Student: The starting design is a 92-residue minibinder against SAP18 from Protostomia. How does it sit?

Target sequence: MASGALESMIVEEKPEPEKPVDREKTCPLLLRVFCSTGRHHNVMEYSRGNVPANELQIYTWMDATLREITSLVKDVNPEAKRKGTYFDFALVFPDMRNAGYRMREIGTTCSGQKGADDGKTLSQCRFCIGDYMDISITPPKQAMPLRRNRRPY

Starting binder: GLSPKEKEKGKKKLIKELKKLGKKLKEVSPDPKEAEKVFNKLIKLVENGKIEEAKELLEKMYNKAAMDEEIHIVIEEMFELIKFLRLLLQAN

Computed backbone of the complex, before any changes:
Amino acid sequence: MASGALESMIVEEKPEPEKPVDREKTCPLLLRVFCSTGRHHNVMEYSRGNVPANELQIYTWMDATLREITSLVKDVNPEAKRKGTYFDFALVFPDMRNAGYRMREIGTTCSGQKGADDGKTLSQCRFCIGDYMDISITPPKQAMPLRRNRRPY
Amino acid sequence: GLSPKEKEKGKKKLIKELKKLGKKLKEVSPDPKEAEKVFNKLIKLVENGKIEEAKELLEKMYNKAAMDEEIHIVIEEMFELIKFLRLLLQAN
Repeated sequence: MASGALESMIVEEKPEPEKPVDREKTCPLLLRVFCSTGRHHNVMEYSRGNVPANELQIYTWMDATLREITSLVKDVNPEAKRKGTYFDFALVFPDMRNAGYRMREIGTTCSGQKGADDGKTLSQCRFCIGDYMDISITPPKQAMPLRRNRRPY
Repeated sequence: GLSPKEKEKGKKKLIKELKKLGKKLKEVSPDPKEAEKVFNKLIKLVENGKIEEAKELLEKMYNKAAMDEEIHIVIEEMFELIKFLRLLLQAN
């Protein structure tokens, strides 16, 4: 049996190294963000010319991290500031199959805790201008003792 | 696999949508004449199948708009149409 190392390993798709961003010399990009409680929006709500309600517009750069975006969302959404609140990030972009849109999860952060995805940048998530960002925000359950019929036993 | 006839029909539909965005661009631009001139260049590139050049022109338009969110939204929607068009042309 011949060694197969020579033939299979030639494919080099090694991505180019991430370029450093000089924020003082780089035009910022408009990041369009759509938040929902406890779940992502249905991808069918995205179509050409249509997006979910309550768009949050953030000017940022390709080196922005999920932690940085989390902080910006918390500035405009006080409910999101509670410790233990989870932020599940997804990108929404055109997909070939049905001339529609596809949603791809890119990572998760949590208020008050460090996490493995905190340092992921938009560039590392393969964000492209024109993509939407959909964030599912899940508050901790202990912060909602408003109804007795909602208590598990 | 789309047939050539289906690809041409889809291309015409996407170009029609792109022209609607061109009207929006002129409405939100502080210089409608320049917006029209640049858009006419864009549409010609798209009609001639020069999708990568169209993307490059859109990037220049985007950067020139500084932080004008109304213009950026229109241009981002144009980026979406260009991405759909590229996908359509590569369907075979």

Tutor: All structures and outcomes here are computed, not measured. The binder's fourth helix lies across the target's strands and loops, with His72 against target Leu30 and Tyr59, and Phe84 and Leu87 near target Pro94. Tyr62 in the third helix packs against target Leu29 and Ile129 and hydrogen-bonds to the backbone of Leu30. Glu17 in the first helix forms a salt bridge with target Arg48.

Student: Each step makes replacements in the best binder so far, the parent sequence. Does glutamate 59 to glutamine at least match it?

Tutor: No, it is predicted to fall far short. Binder Glu59, in the third helix, has no stable target contact, yet the variant cannot be placed reliably. The contacts don't explain this.

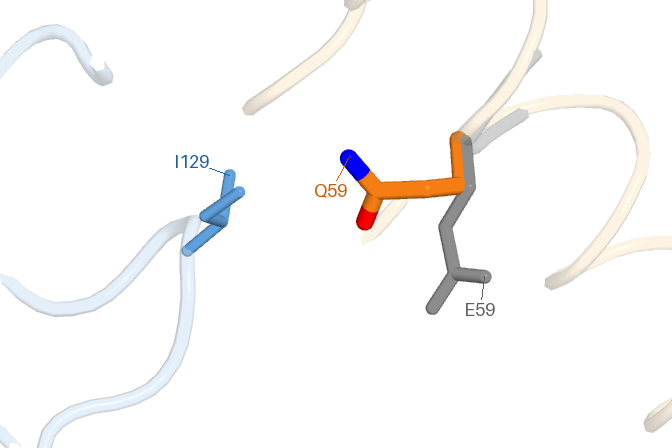
Glutamate 59 to glutamine, overlaid on the parent pose near target Ile129, with the old side chain gray, the new orange and target residues blue. Only one of the repeated predictions is pictured each time, with dashes for its possible hydrogen bonds; the text goes by what most predictions agree on, which may be fewer bonds.

Student: Does glutamate 69 to alanine, in the fourth helix, gain affinity?

Tutor: Yes, predicted affinity improves. Alanine gives up glutamate's packing against target Tyr59 but keeps the backbone hydrogen bond to it. A small, helix-favoring residue may let this end settle more comfortably. Ala69 enters the parent sequence.

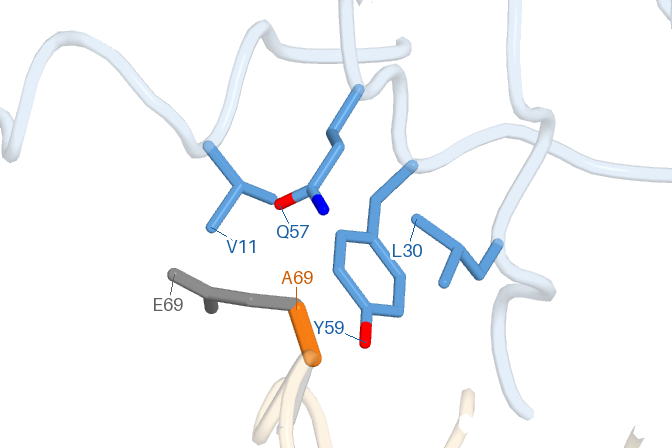
Glutamate 69 to alanine near target Leu30, Gln57 and Tyr59, with the old binder overlaid on the new pose.

Student: Up, down or flat after lysine 83 to arginine?

Tutor: Predicted binding goes down. Further along the same helix, Lys83 rests against target Met96. Arginine instead meets target Pro94 and forms a salt bridge with Asp131, which apparently does not repay the rearrangement. Lysine stays.

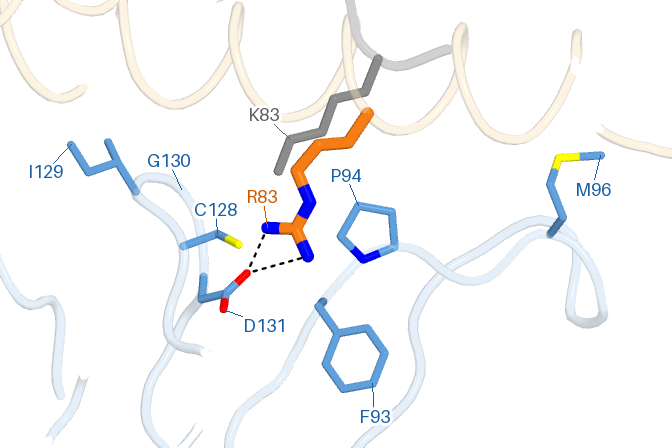
Lysine 83 to arginine near target Pro94, Met96 and Asp131.

Student: How does methionine 67 to tryptophan affect the bound state?

Tutor: It is greatly destabilised in the prediction, with no dependable pose. Met67, in the loop before the fourth helix, nestles against target Pro28 and Tyr59. A rigid double ring probably cannot fit where that flexible chain does.

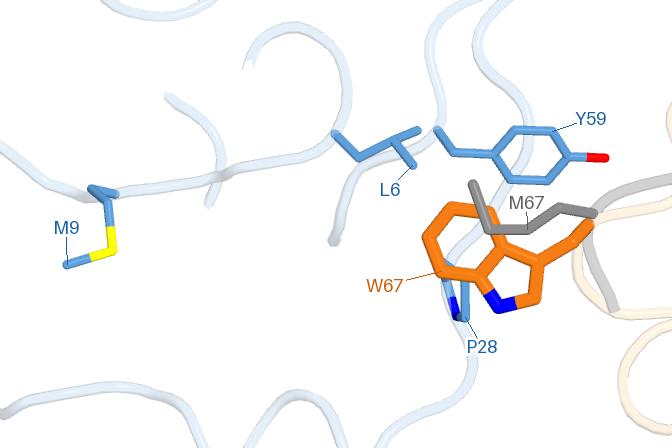
Methionine 67 to tryptophan near target Pro28 and Tyr59.

Student: Does phenylalanine 79 to methionine compromise binding?

Tutor: No, it is a large predicted improvement. Phe79 in the fourth helix packs against target Ile129, which methionine only grazes. Meanwhile, binder Asp68 gains a backbone hydrogen bond to target Tyr59, and Ala69 reaches target Leu30. Removing the ring may let the helix seat better. Met79 is carried forward.

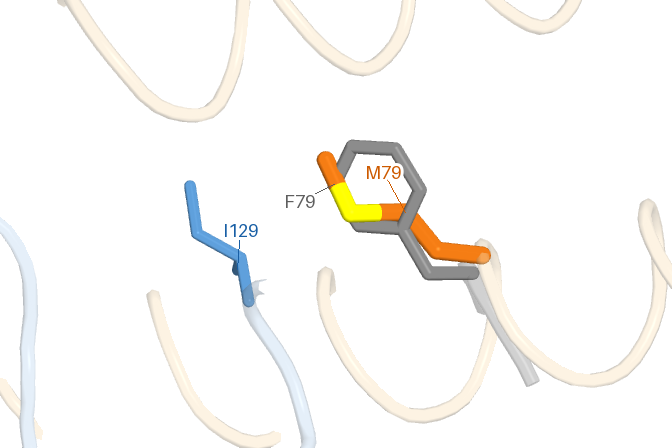
Phenylalanine 79 to methionine beside target Ile129.

Student: Will glutamate 17 to leucine, methionine 79 to leucine and leucine 87 to methionine together engage the target more strongly?

Tutor: No, less strongly, by prediction. Leu17 cannot keep the salt bridge and only brushes target Arg48. Leu79 still grazes target Ile129, and Met87 keeps the contact with target Met96. Losing a polar partner for the arginine could matter, but no replacement is isolated.

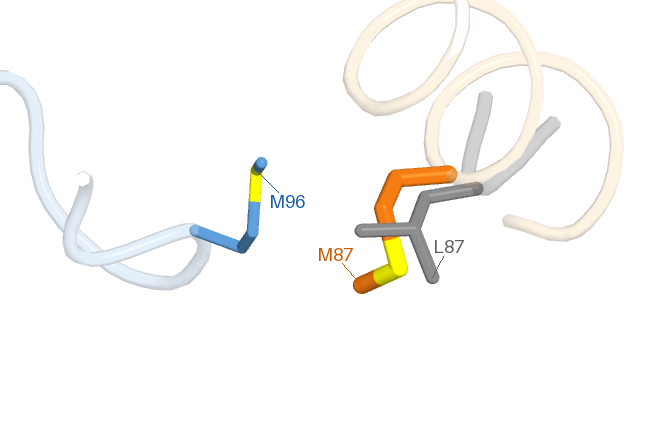
Leucine 87 to methionine beside target Met96.

Student: Does combining alanine 69 to histidine, glutamate 76 to glutamine and leucine 87 to methionine hold level with the parent sequence?

Tutor: No, it is predicted to do far worse. His69 trades packing on target Leu30 for Tyr59, Gln76 adds a hydrogen bond to the target's Leu30 backbone, and Met87 spreads onto target Pro94 and Asp95. But binder Glu77 and Glu80 stop packing against target Arg48. Local gains may come at the expense of the wider fit.

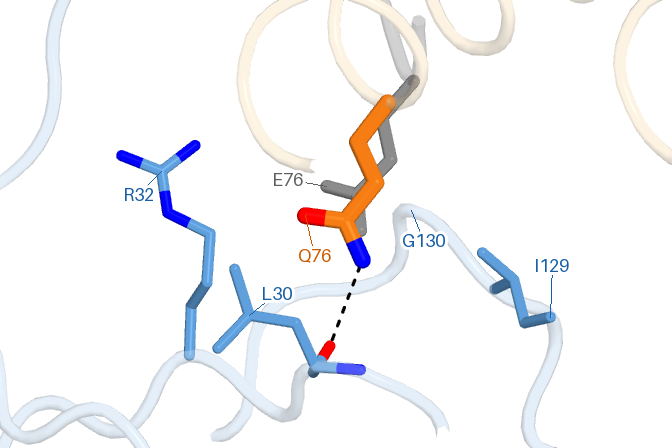
Glutamate 76 to glutamine near target Leu30, Ile129 and Gly130.

Student: Does glutamate 76 to glutamine raise affinity on its own?

Tutor: No, it reduces predicted affinity. Both side chains lie against target Ile129 and Gly130, though binder Leu81 loses touch with target Arg48. The negative charge may help near target Arg32, but the contacts don't establish that.

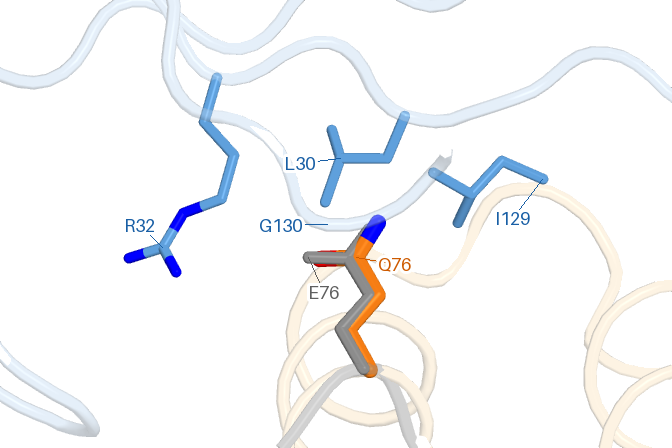
Glutamate 76 to glutamine near target Arg32, Ile129 and Gly130.

Student: Which way does binding move after aspartate 68 to tryptophan?

Tutor: Sharply down in the prediction, and no trustworthy pose emerges. Asp68 hydrogen-bonds to target Tyr59 through its backbone. Aspartate often caps the start of a helix, so tryptophan may disturb the loop that presents this bond.

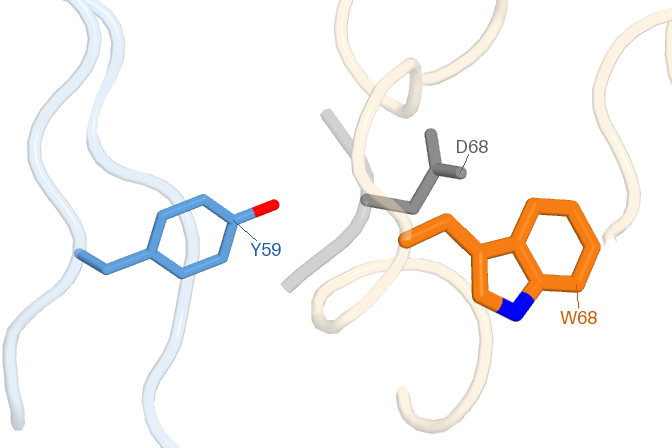
Aspartate 68 to tryptophan, overlaid on the parent pose beside target Tyr59.

Student: What does alanine 69 to lysine do to the bound state?

Tutor: It is predicted to destabilise it. Lysine hydrogen-bonds to target Gln57 and packs against Tyr59, but loses alanine's contact with target Leu30 and its backbone bond to Tyr59. The longer chain seems to unseat this end of the helix.

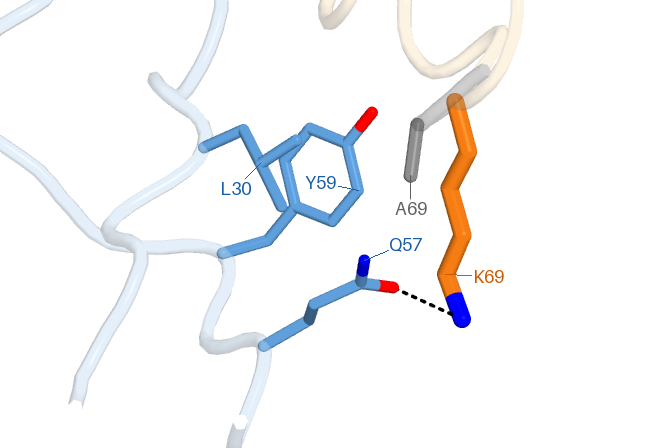
Alanine 69 to lysine near target Leu30, Gln57 and Tyr59.

Student: Does glutamate 17 to glutamine hurt binding?

Tutor: No, predicted binding is about the same. The salt bridge to target Arg48 becomes a hydrogen bond, suggesting that a polar partner suffices without the charge. The parent sequence keeps Glu17.

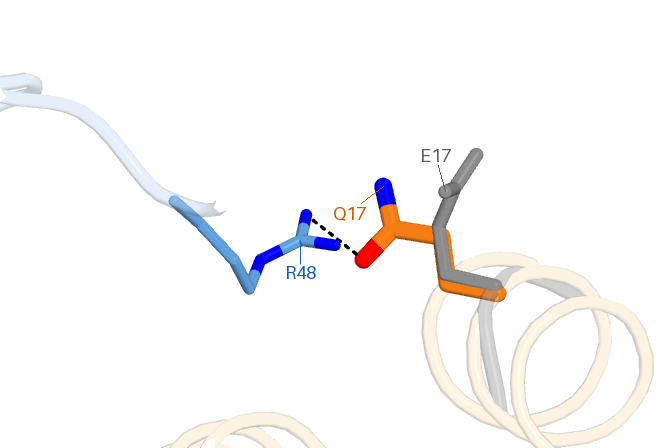
Glutamate 17 to glutamine beside target Arg48.

Student: Will alanine 69 to phenylalanine give a stronger grip?

Tutor: No, a much weaker one is predicted. The ring keeps alanine's contacts and adds packing against target Gln57 and Tyr59, but binder Ile73 loses target Leu30. The extra bulk probably props the helix away from the strand.

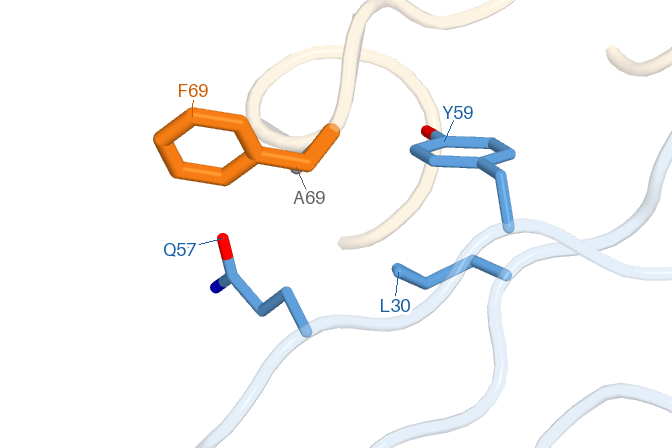
Alanine 69 to phenylalanine near target Leu30, Gln57 and Tyr59.

Student: Is phenylalanine 84 to serine at least as good as the parent sequence?

Tutor: No, it falls short in the prediction. In the parent, Phe84 in the fourth helix packs against target Met96. Serine makes no lasting contact, and binder Lys83 loses Met96 too. This patch appears to need a sizeable hydrophobic side chain.

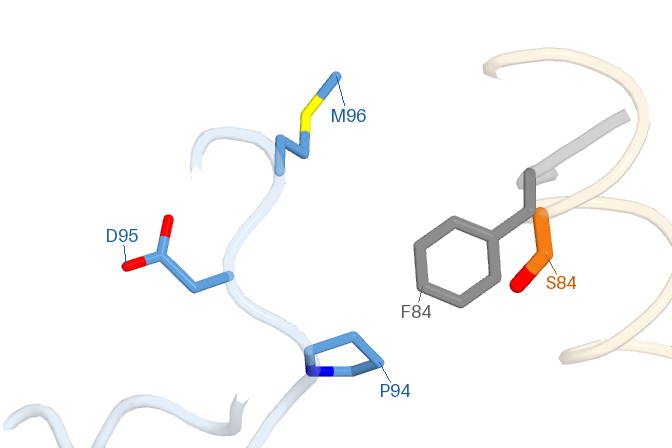
Phenylalanine 84 to serine near target Pro94, Asp95 and Met96.

Student: Do tyrosine 62 to tryptophan, methionine 67 to tyrosine and isoleucine 73 to glutamate together gain affinity?

Tutor: No, predicted affinity drops steeply, leaving no credible pose. In the parent, Tyr62 and Met67 cover the target's Pro28 to Leu30 stretch, and Ile73 lies against target Leu30 and Arg32. Larger rings and a new charge may disrupt this mostly hydrophobic patch, but their effects cannot be separated.

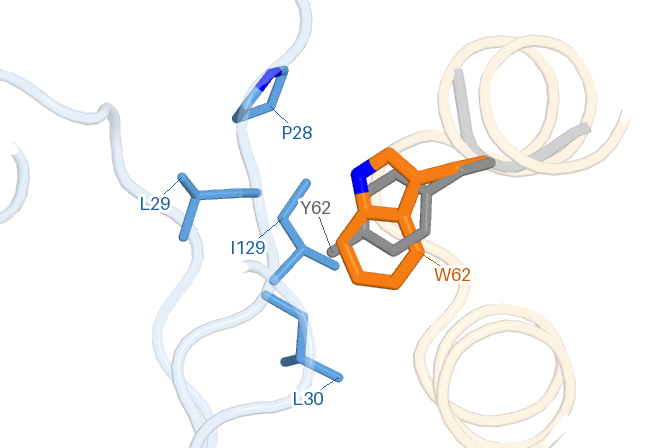
Tyrosine 62 to tryptophan, overlaid on the parent pose near target Leu29, Leu30 and Ile129.

Student: Up, down or flat with alanine 69 to isoleucine?

Tutor: Down, as modelled. Isoleucine keeps the backbone bond and packs against target Gln57 and Tyr59, but both it and binder Ile73 lose target Leu30. Like glutamate, lysine and phenylalanine, it trails alanine, so size seems to matter more than polarity here.

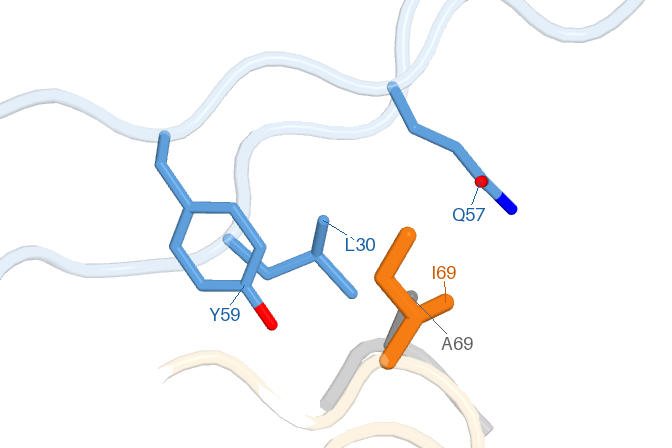
Alanine 69 to isoleucine near target Leu30, Gln57 and Tyr59.

Student: How does the bound state respond to glutamate 80 to proline?

Tutor: The prediction is a large destabilisation, and the pose shifts. Glu80 forms a salt bridge with target Arg48 and a hydrogen bond with Tyr101, whereas proline keeps only the packing against target Pro94. Lacking a backbone amide hydrogen, it probably also distorts the fourth helix.

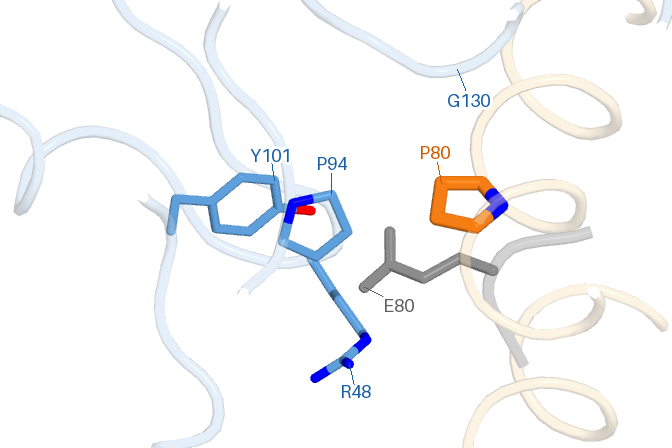
Glutamate 80 to proline near target Arg48, Pro94 and Tyr101.

Student: Do leucine 14 to phenylalanine, glutamate 76 to glutamine and glutamate 80 to glutamine together compromise binding?

Tutor: No, they improve predicted binding, and all are kept. In the first helix, Phe14 packs against target Arg48, where leucine had no stable contact. Gln76 stays against target Ile129 and Gly130. Gln80 gives up the salt bridge but hydrogen-bonds to target Tyr101, Tyr132 and the Gly130 backbone, plausibly because its amide can both donate and accept. Since Gln76 alone does worse, the gain probably involves Phe14, Gln80 or both.

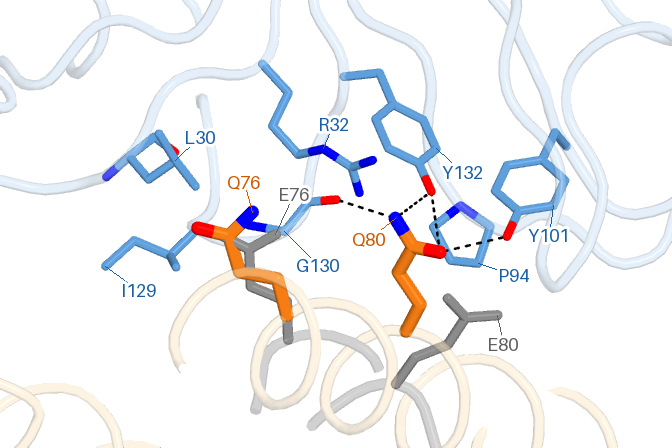
Glutamate 80 to glutamine and glutamate 76 to glutamine near target Tyr101, Ile129, Gly130 and Tyr132.

Student: Which design is best overall?

Tutor: That last one, carrying Phe14, Ala69, Gln76, Met79 and Gln80. It has a confidently modelled interface and is predicted to bind far better than the starting design.

Final binder: GLSPKEKEKGKKKFIKELKKLGKKLKEVSPDPKEAEKVFNKLIKLVENGKIEEAKELLEKMYNKAAMDAEIHIVIQEMMQLIKFLRLLLQAN

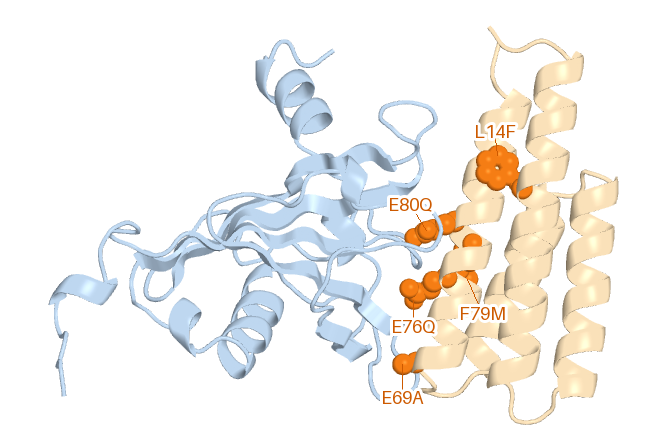
The final complex, with the target pale blue, the binder pale orange and the side chains that differ from the start as orange spheres.

Student: So what does this target want from a binder?

Tutor: The predictions favor close packing around target Pro28, Leu30 and Tyr59, supplied by binder Tyr62, Met67, His72 and Ile73, with a small residue at 69. They prefer methionine to phenylalanine at 79, beside target Ile129, and lysine to arginine at 83. Hydrophobic Phe84 and Leu87 cover the target's Pro94 to Met96 region. Position 80 suits a hydrogen-bonding side chain facing the target's tyrosines, while target Arg48 suits a polar partner at 17 and possibly a ring at 14.

They disfavor tryptophan at 67 or 68, bulk at 69, proline at 80, serine at 84, and glutamine alone at 59 or 76. An added contact seems to help only when the rest of the interface stays well seated.